A minibinder against the phosphate-transport protein PstBb

The starting design was a 64-residue minibinder that laid one strand and two helices against the second part of PstBb, a bacterial ABC transporter protein for phosphate. All structures and outcomes here were computed, and none was measured.

Target sequence: MRTLNRMNDKVSGYRYSGDVLLGGRSIFNYRDVLEFRRRVGMLFQRPNPFPMSIMDNVLAGVRAHKLVPRKEFRGVAQARLTEVGLWDAVKDRLSDSPFRLSGGQQQLLCLARTLAVNPEVLLLDEPTSALDPTTTEKIEEFIRSLADRLTVIIVTHNLAQAARISDRAALFFDGRLVEEGPTEQLFSSPKHAETARYVAGLSGDVKDAKRGN

Starting design: MSKPSASRYFNQPFLIALVGKVDDEDFDELVDWAFDFLAQLSEDEDPYEFQQRWLAEKFGIKLN

Predicted complex (target, then binder):
Amino acid sequence: MRTLNRMNDKVSGYRYSGDVLLGGRSIFNYRDVLEFRRRVGMLFQRPNPFPMSIMDNVLAGVRAHKLVPRKEFRGVAQARLTEVGLWDAVKDRLSDSPFRLSGGQQQLLCLARTLAVNPEVLLLDEPTSALDPTTTEKIEEFIRSLADRLTVIIVTHNLAQAARISDRAALFFDGRLVEEGPTEQLFSSPKHAETARYVAGLSGDVKDAKRGN
Amino acid sequence: MSKPSASRYFNQPFLIALVGKVDDEDFDELVDWAFDFLAQLSEDEDPYEFQQRWLAEKFGIKLN
Repeated sequence: MRTLNRMNDKVSGYRYSGDVLLGGRSIFNYRDVLEFRRRVGMLFQRPNPFPMSIMDNVLAGVRAHKLVPRKEFRGVAQARLTEVGLWDAVKDRLSDSPFRLSGGQQQLLCLARTLAVNPEVLLLDEPTSALDPTTTEKIEEFIRSLADRLTVIIVTHNLAQAARISDRAALFFDGRLVEEGPTEQLFSSPKHAETARYVAGLSGDVKDAKRGN
Repeated sequence: MSKPSASRYFNQPFLIALVGKVDDEDFDELVDWAFDFLAQLSEDEDPYEFQQRWLAEKFGIKLN
């Protein structure tokens, strides 16, 4: 089991209040939780909208961090809801409770909320498990477009999804790293027999996704 | 029979996958960070309560 110690192998330096420094800066510094949480957006597998209106959900972080003047709130909410494909479904009910939405719609709302504060890193835990196939396809295309402007990490049991949309991957089983590398290599020419067993038949999906269909 | 880990991330194959361009060193660091975070989730008695606390702090709200 090597994975939990890889950060130690890369540290050449200093401790900042008992934390790890890389190149004189804190990276994933556990003592700097507020900076970490602002810079990192998370989407959890279970939809977790707040007990407030759909509009207030999208704007929760914008309001808390005073990111824009109030006159811009509706424009920001519309842009974020449009990006995730939820705007048309909710534009006439922004004051309504999100709990009347389907589970999939609630997850899209949570994604819009997360994006509204302009994170630098987005960690997505099984982001499409509650979505129908058509919505999943749209969100996968959207996730790929996000990679132009932020770091996107997906944690998923859906190996085919990772094959379609990711550029690099690390395969885990039972708490250990099995293999890691460029996604195309991992699925088309795995270096380990165990990897080959788990990804068999998925190499065509990687090529089709890279070519746009 | 054998009983796998109670964590939903450790009892079947899963991927930590990057969308976008990152050099090898940065990818390794991101994978290690994500794995450590998943390990924390797997140690919690109720992952939903952990997620609620994390989100409450991120968005400056109280959840009851």

Below, binder residues are spelled out, while three-letter names denote the target's. The binder's strand, positions 14 to 19, formed backbone hydrogen bonds with two target strands, along Val152 to Thr156 and Asp167 to Phe172. Its first helix covered a largely hydrophobic surface including Leu123 and Phe172, and its second lay against Arg37, Phe44 and Phe50. Each variant was built from and compared with the incumbent, the best design so far.

The first variant changed aspartate 28 to arginine, tyrosine 48 to glutamine and leucine 55 to aspartate. The aspartate had paired with Arg6, the tyrosine had touched Arg46, and the leucine Phe44, Asn48 and Phe50. The swaps were predicted to be harmless but no improvement, and were dropped. New salt bridges, arginine 28 with Glu180 and aspartate 55 with Arg113, may have offset the lost Arg6 pairing and Phe44 packing.

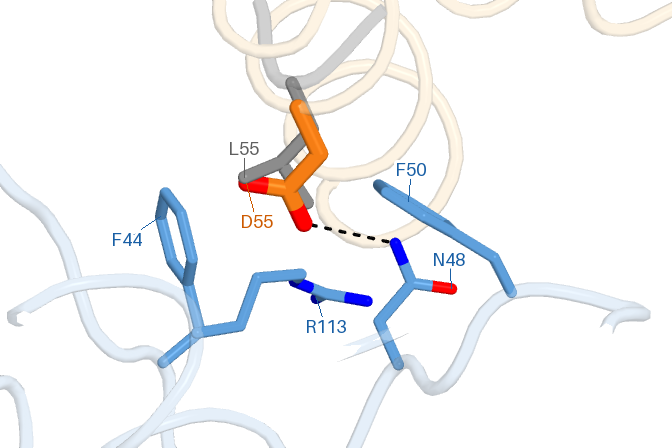
Leucine 55 (gray) to aspartate (orange), with the target's Phe44, Asn48, Phe50 and Arg113 in blue. Each close-up shows one of several predicted models, with close polar atoms joined by dashes; the text goes by what most predictions agree on, which may be fewer bonds.

Next came alanine 39 to lysine, glutamine 51 to alanine and phenylalanine 59 to leucine. Position 39 had no lasting partner, 51 touched Phe44, and 59 sat among Phe50, Ala60, Gly61 and Arg113. Expected to enhance affinity, this set became the incumbent. Lysine stayed free and alanine kept Phe44, while leucine traded Ala60 for Val117 and a backbone hydrogen bond to His65, perhaps fitting more comfortably.

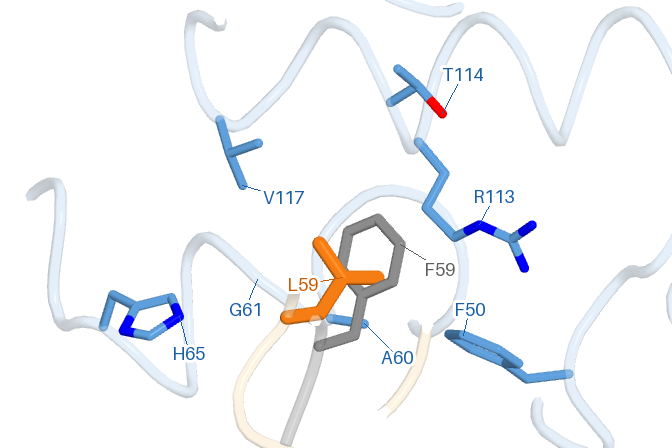
Phenylalanine 59 to leucine, near the target's Phe50, His65 and Val117.

The third variant combined phenylalanine 14 to isoleucine, glutamine 52 to valine and isoleucine 61 to leucine. The ring had rested on Val155, His157 and Phe172, and the other two on Phe50. It was expected to be a much weaker binder. The pose shifted, and although position 14 kept its partners, 52 and 61 both left Phe50, a plausible cause.

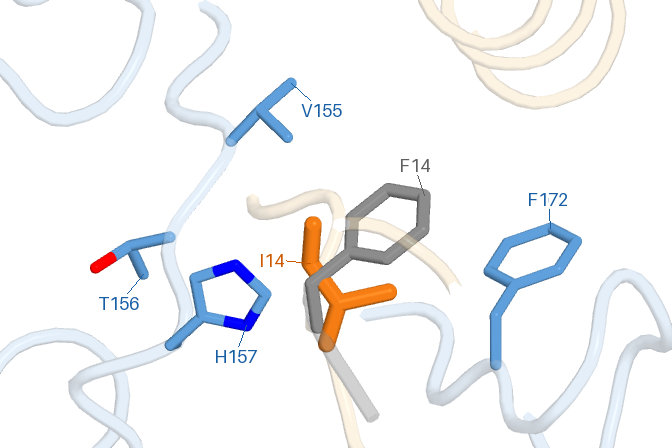
Phenylalanine 14 to isoleucine, beside the target's Val155, His157 and Phe172.

Glutamine 12 to serine, leucine 15 to phenylalanine and leucine 38 to phenylalanine altered residues touching His157, Leu171 and Val155, respectively. Together they were expected to hurt. Serine only grazed the target, and both rings gained neighbours as the binder moved, suggesting that their bulk displaced it.

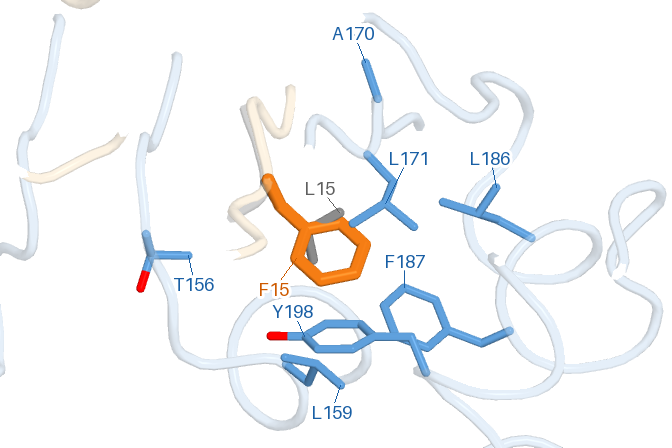
Leucine 15 to phenylalanine, among the target's Leu159, Leu171 and Phe187.

Another variant took phenylalanine 14 to glycine, tyrosine 48 to glutamate and leucine 59 to phenylalanine, where partners had included Val155, Arg46 and Phe50, in that order. The prediction was reduced affinity. In a shifted pose, glycine kept only its backbone bond to Phe172, glutamate hydrogen-bonded to Asn48, and position 59 landed on Phe28 and Phe36. Lost strand packing probably contributed.

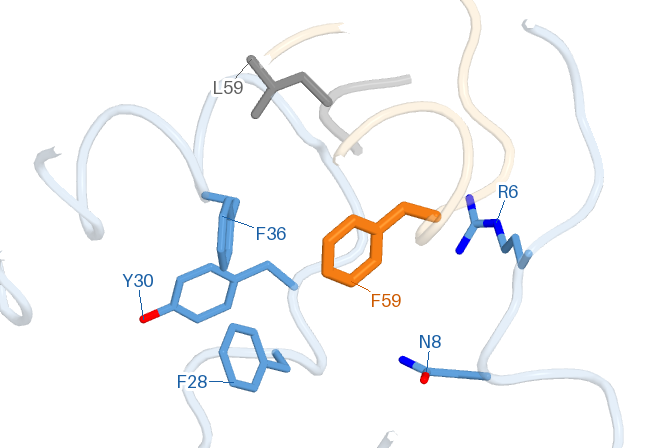
Leucine 59 to phenylalanine, with the old binder overlaid on the new pose, near the target's Phe28 and Phe36.

Alanine 17 to isoleucine came with tyrosine 48 to glutamine and tryptophan 54 to phenylalanine. Alanine had touched Ala169, tyrosine Arg46 and Asn48, and tryptophan Arg37, Met42 and Phe44. This combination was predicted to be very harmful. The binder moved, with isoleucine reaching Ala162 and Ile165, glutamine meeting Phe44, and position 54 disengaging. Crowding at 17 or lost packing at 54 could have been responsible.

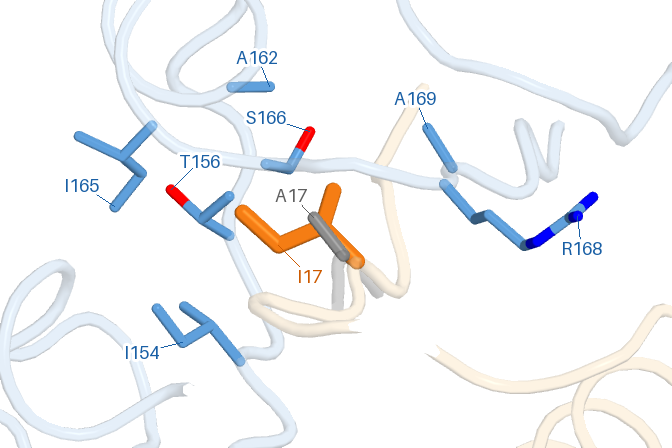
Alanine 17 to isoleucine, among the target's Ile154, Ala162, Ile165 and Ala169.

The seventh variant made serine 5 to valine, leucine 41 to methionine and, again, tryptophan 54 to phenylalanine. Serine had been free, while the others shared Phe44. A weaker binder was expected. Valine brushed Asp125 and methionine kept Phe44, but the pose shifted and position 54 again lost its partners, making that loss a stronger suspect.

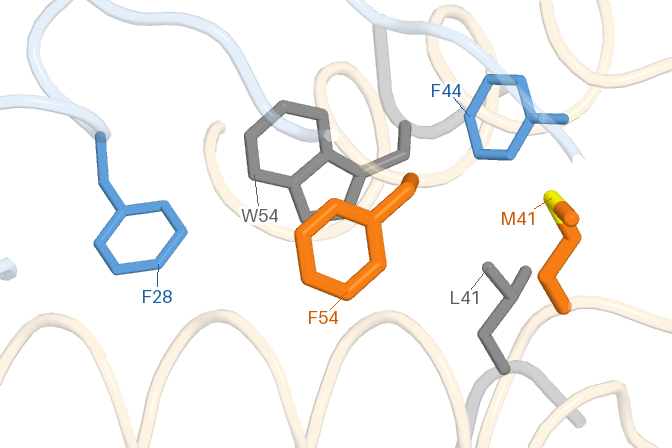
Tryptophan 54 to phenylalanine and leucine 41 to methionine, with the old binder overlaid on the new pose, near the target's Phe28 and Phe44.

In the first helix, phenylalanine 27, valine 31 and alanine 34 each went to leucine. Their respective neighbours had included Arg168, Phe172 and Leu123. These swaps were expected to reduce affinity. Leucine 34 reached Val155, but the other two lost steady contact, so shape apparently mattered beyond hydrophobicity.

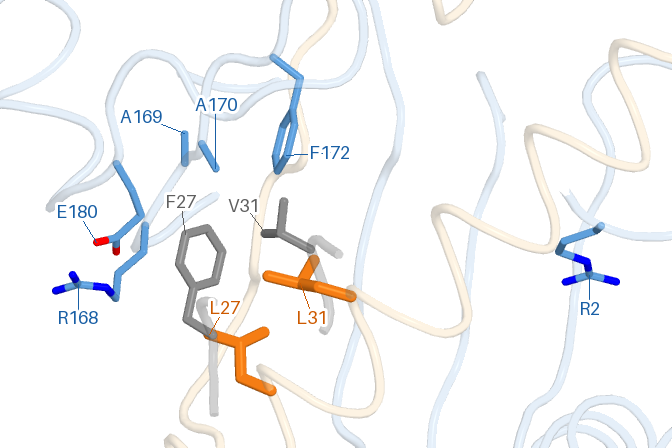
Phenylalanine 27 and valine 31 to leucine, facing the target's Arg168, Ala170 and Phe172.

Alanine 17 to valine, aspartate 26 to leucine and lysine 58 to threonine followed. Alanine had touched Ala169, aspartate had skimmed Leu21, and lysine had hydrogen-bonded to the backbone of Arg37, Arg38 and Val40. The trio was predicted to be helpful and was carried forward. Valine added packing against Ile154 and Ser166, leucine met Leu22, and threonine hydrogen-bonded to Arg37. Valine may have filled a space too tight for isoleucine, though its share was not isolated.

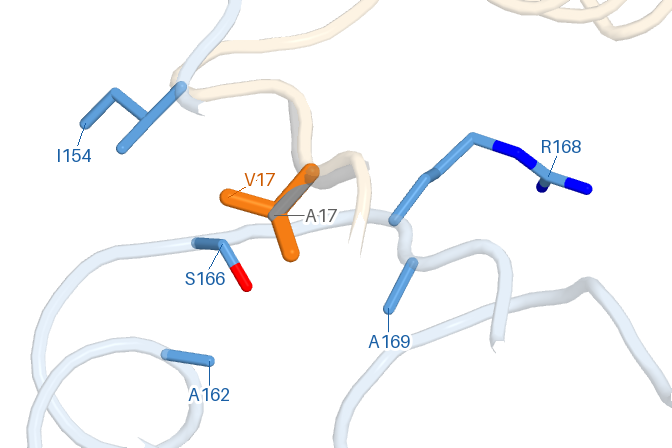
Alanine 17 to valine, beside the target's Ile154, Ser166 and Ala169.

The tenth variant changed the unengaged serine 5 to threonine, phenylalanine 27 to glutamate and tryptophan 33 to isoleucine. Phenylalanine had covered Arg168, Ala169 and Glu180, and tryptophan Phe36, Val40 and Leu123. Predicted affinity fell sharply. Threonine remained free, glutamate paired with Arg168 but sat near the like-charged Glu180, and isoleucine scarcely reached Tyr16. One salt bridge seemingly could not replace two aromatic surfaces.

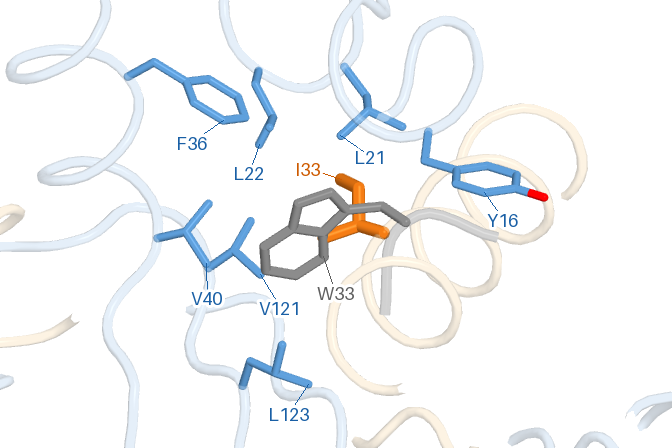
Tryptophan 33 to isoleucine, with the target's Tyr16, Phe36, Val40 and Leu123.

Phenylalanine 14 to tyrosine, isoleucine 16 to leucine and phenylalanine 35 to arginine all replaced residues lying against Phe172. They were expected to hurt greatly. All three still touched Phe172, leucine added Val155, and arginine lost Gly175. These small differences did not explain the drop, although burying polar groups might have been costly.

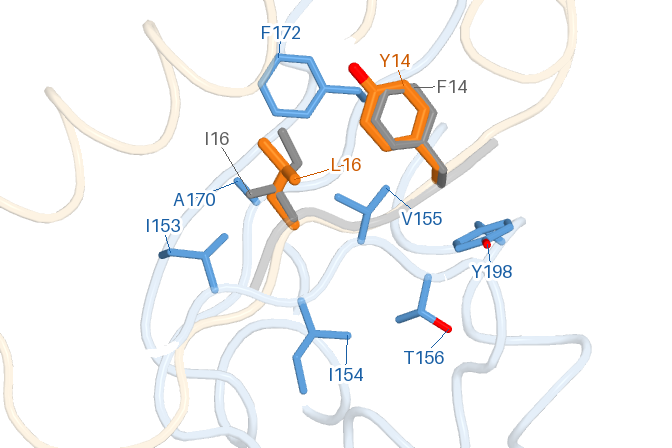
Isoleucine 16 to leucine and phenylalanine 14 to tyrosine, by the target's Val155 and Phe172.

Then came aspartate 32 to glutamate, leucine 55 to asparagine and glutamate 57 to leucine. The original acids had paired with Arg2 and Arg37, and the leucine had spanned Phe44 and Phe50. The set was predicted to be harmful. Asparagine kept both rings and hydrogen-bonded to Asn48, but both salt bridges vanished. Their loss, or an amide against aromatic surfaces, may have been the cost.

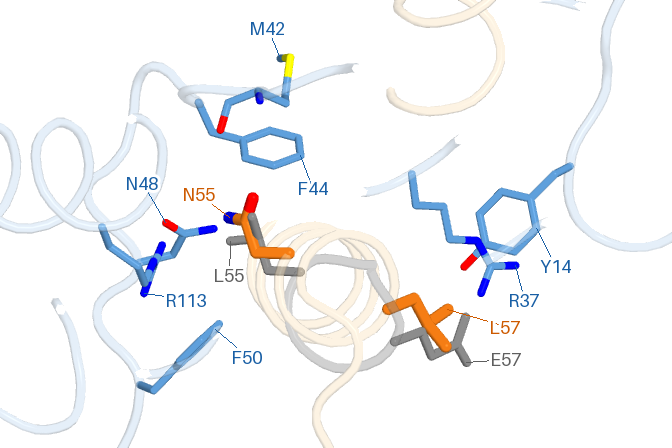
Leucine 55 to asparagine and glutamate 57 to leucine, near the target's Arg37, Phe44, Asn48 and Phe50.

The thirteenth variant took leucine 18 to glycine, aspartate 32 to serine and glutamine 52 to leucine, whose side chains had met Ile153, Arg2 and Asn48, respectively. It was expected to be a stronger binder and became the incumbent. Glycine preserved the backbone bonds to Asp167 and Arg168, serine lost the salt bridge, and leucine 52 added Phe50. Better coverage of that ring was one possible reason.

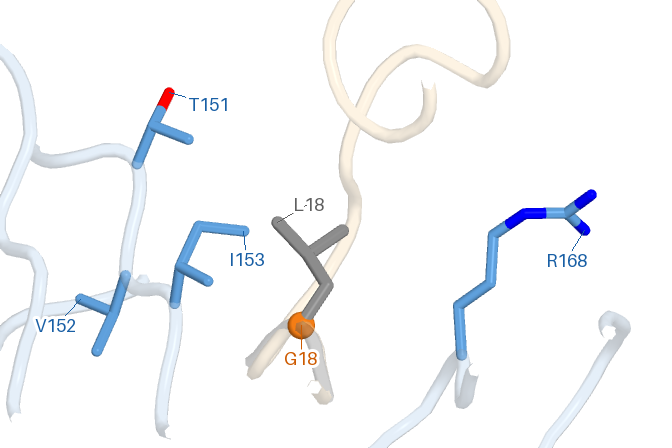
Leucine 18 to glycine, beside the target's Ile153 and Arg168.

Tryptophan 33 to leucine, phenylalanine 35 to tyrosine and leucine 41 to arginine involved residues resting on Leu123, Phe172 and Phe44, respectively. Affinity was expected to fall. Tyrosine gained a hydrogen bond to Gly175, but leucine 33 no longer reached Met42 or Leu123. Arginine 41 paired with Asp125 while arginine 8 lost it, so the new bonds probably did little to repay the lost packing.

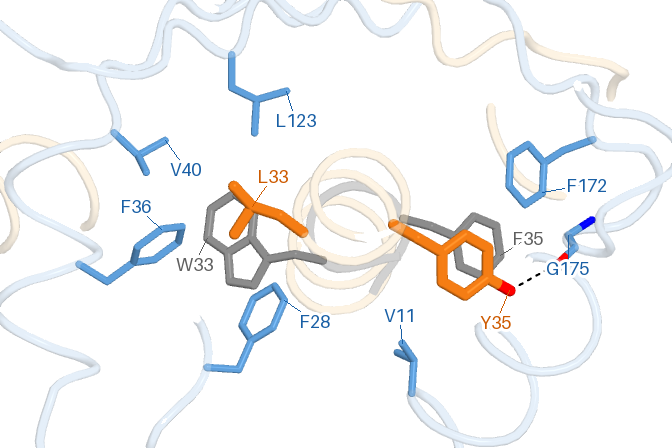
Tryptophan 33 to leucine and phenylalanine 35 to tyrosine, with the target's Phe36, Leu123, Phe172 and Gly175.

A further variant joined aspartate 28 to arginine, leucine 41 to methionine and tryptophan 54 to histidine. Aspartate had paired with Arg6, leucine had touched Phe44, and tryptophan Arg37, Met42 and Phe44. The swaps were predicted to be neutral, and the incumbent stayed. Arginine paired with Glu180 and methionine kept Phe44. Unlike phenylalanine earlier, histidine retained Arg37 and Met42, which may explain the tolerance.

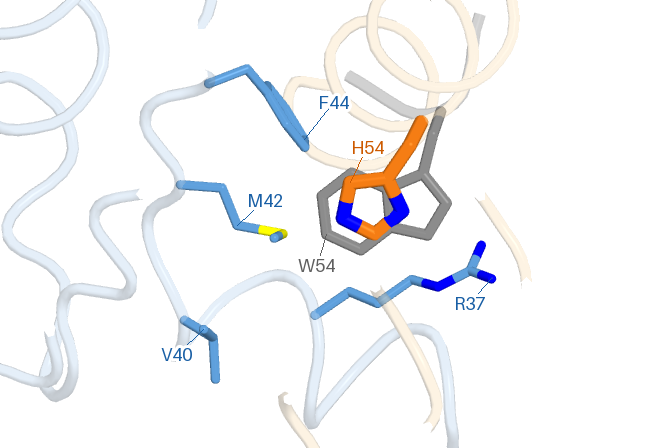
Tryptophan 54 to histidine, by the target's Arg37, Met42 and Phe44.

The best design was therefore the thirteenth variant, which inherited the swaps of the second and ninth. Its interface was confidently predicted, and it was expected to be a far stronger binder than the start.

Final design: MSKPSASRYFNQPFLIVGVGKVDDELFDELVSWAFDFLKQLSEDEDPYEFALRWLAETLGIKLN

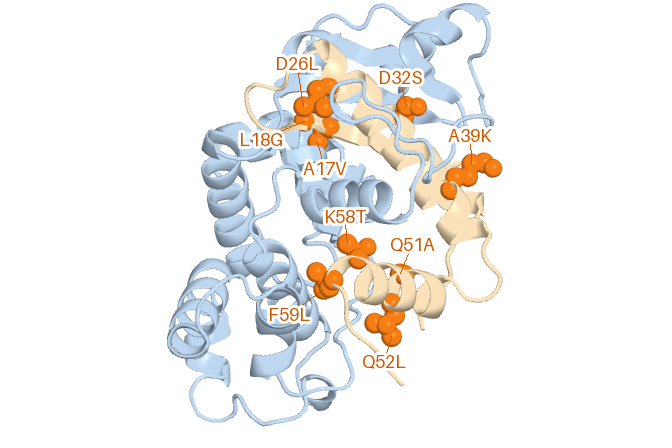
The final complex, with the target pale blue, the binder pale orange and changed side chains as orange spheres.

For this target, the predictions favored a binder strand hydrogen-bonded on both edges, with phenylalanine at 14, aliphatic residues at 15, 16 and 19, and a modest valine at 17. Position 18 needed no side chain. They favored aromatics at 27, 33 and 35, leucines at 52, 55 and 59 around the target's Phe50, and tryptophan or histidine at 54 against Arg37 and Met42. They disfavored excess bulk at 15, 17 and 38, smaller or charged replacements for the first helix's aromatics, and withdrawal from Phe50. Because swaps always came in threes, each single-position preference remained an inference.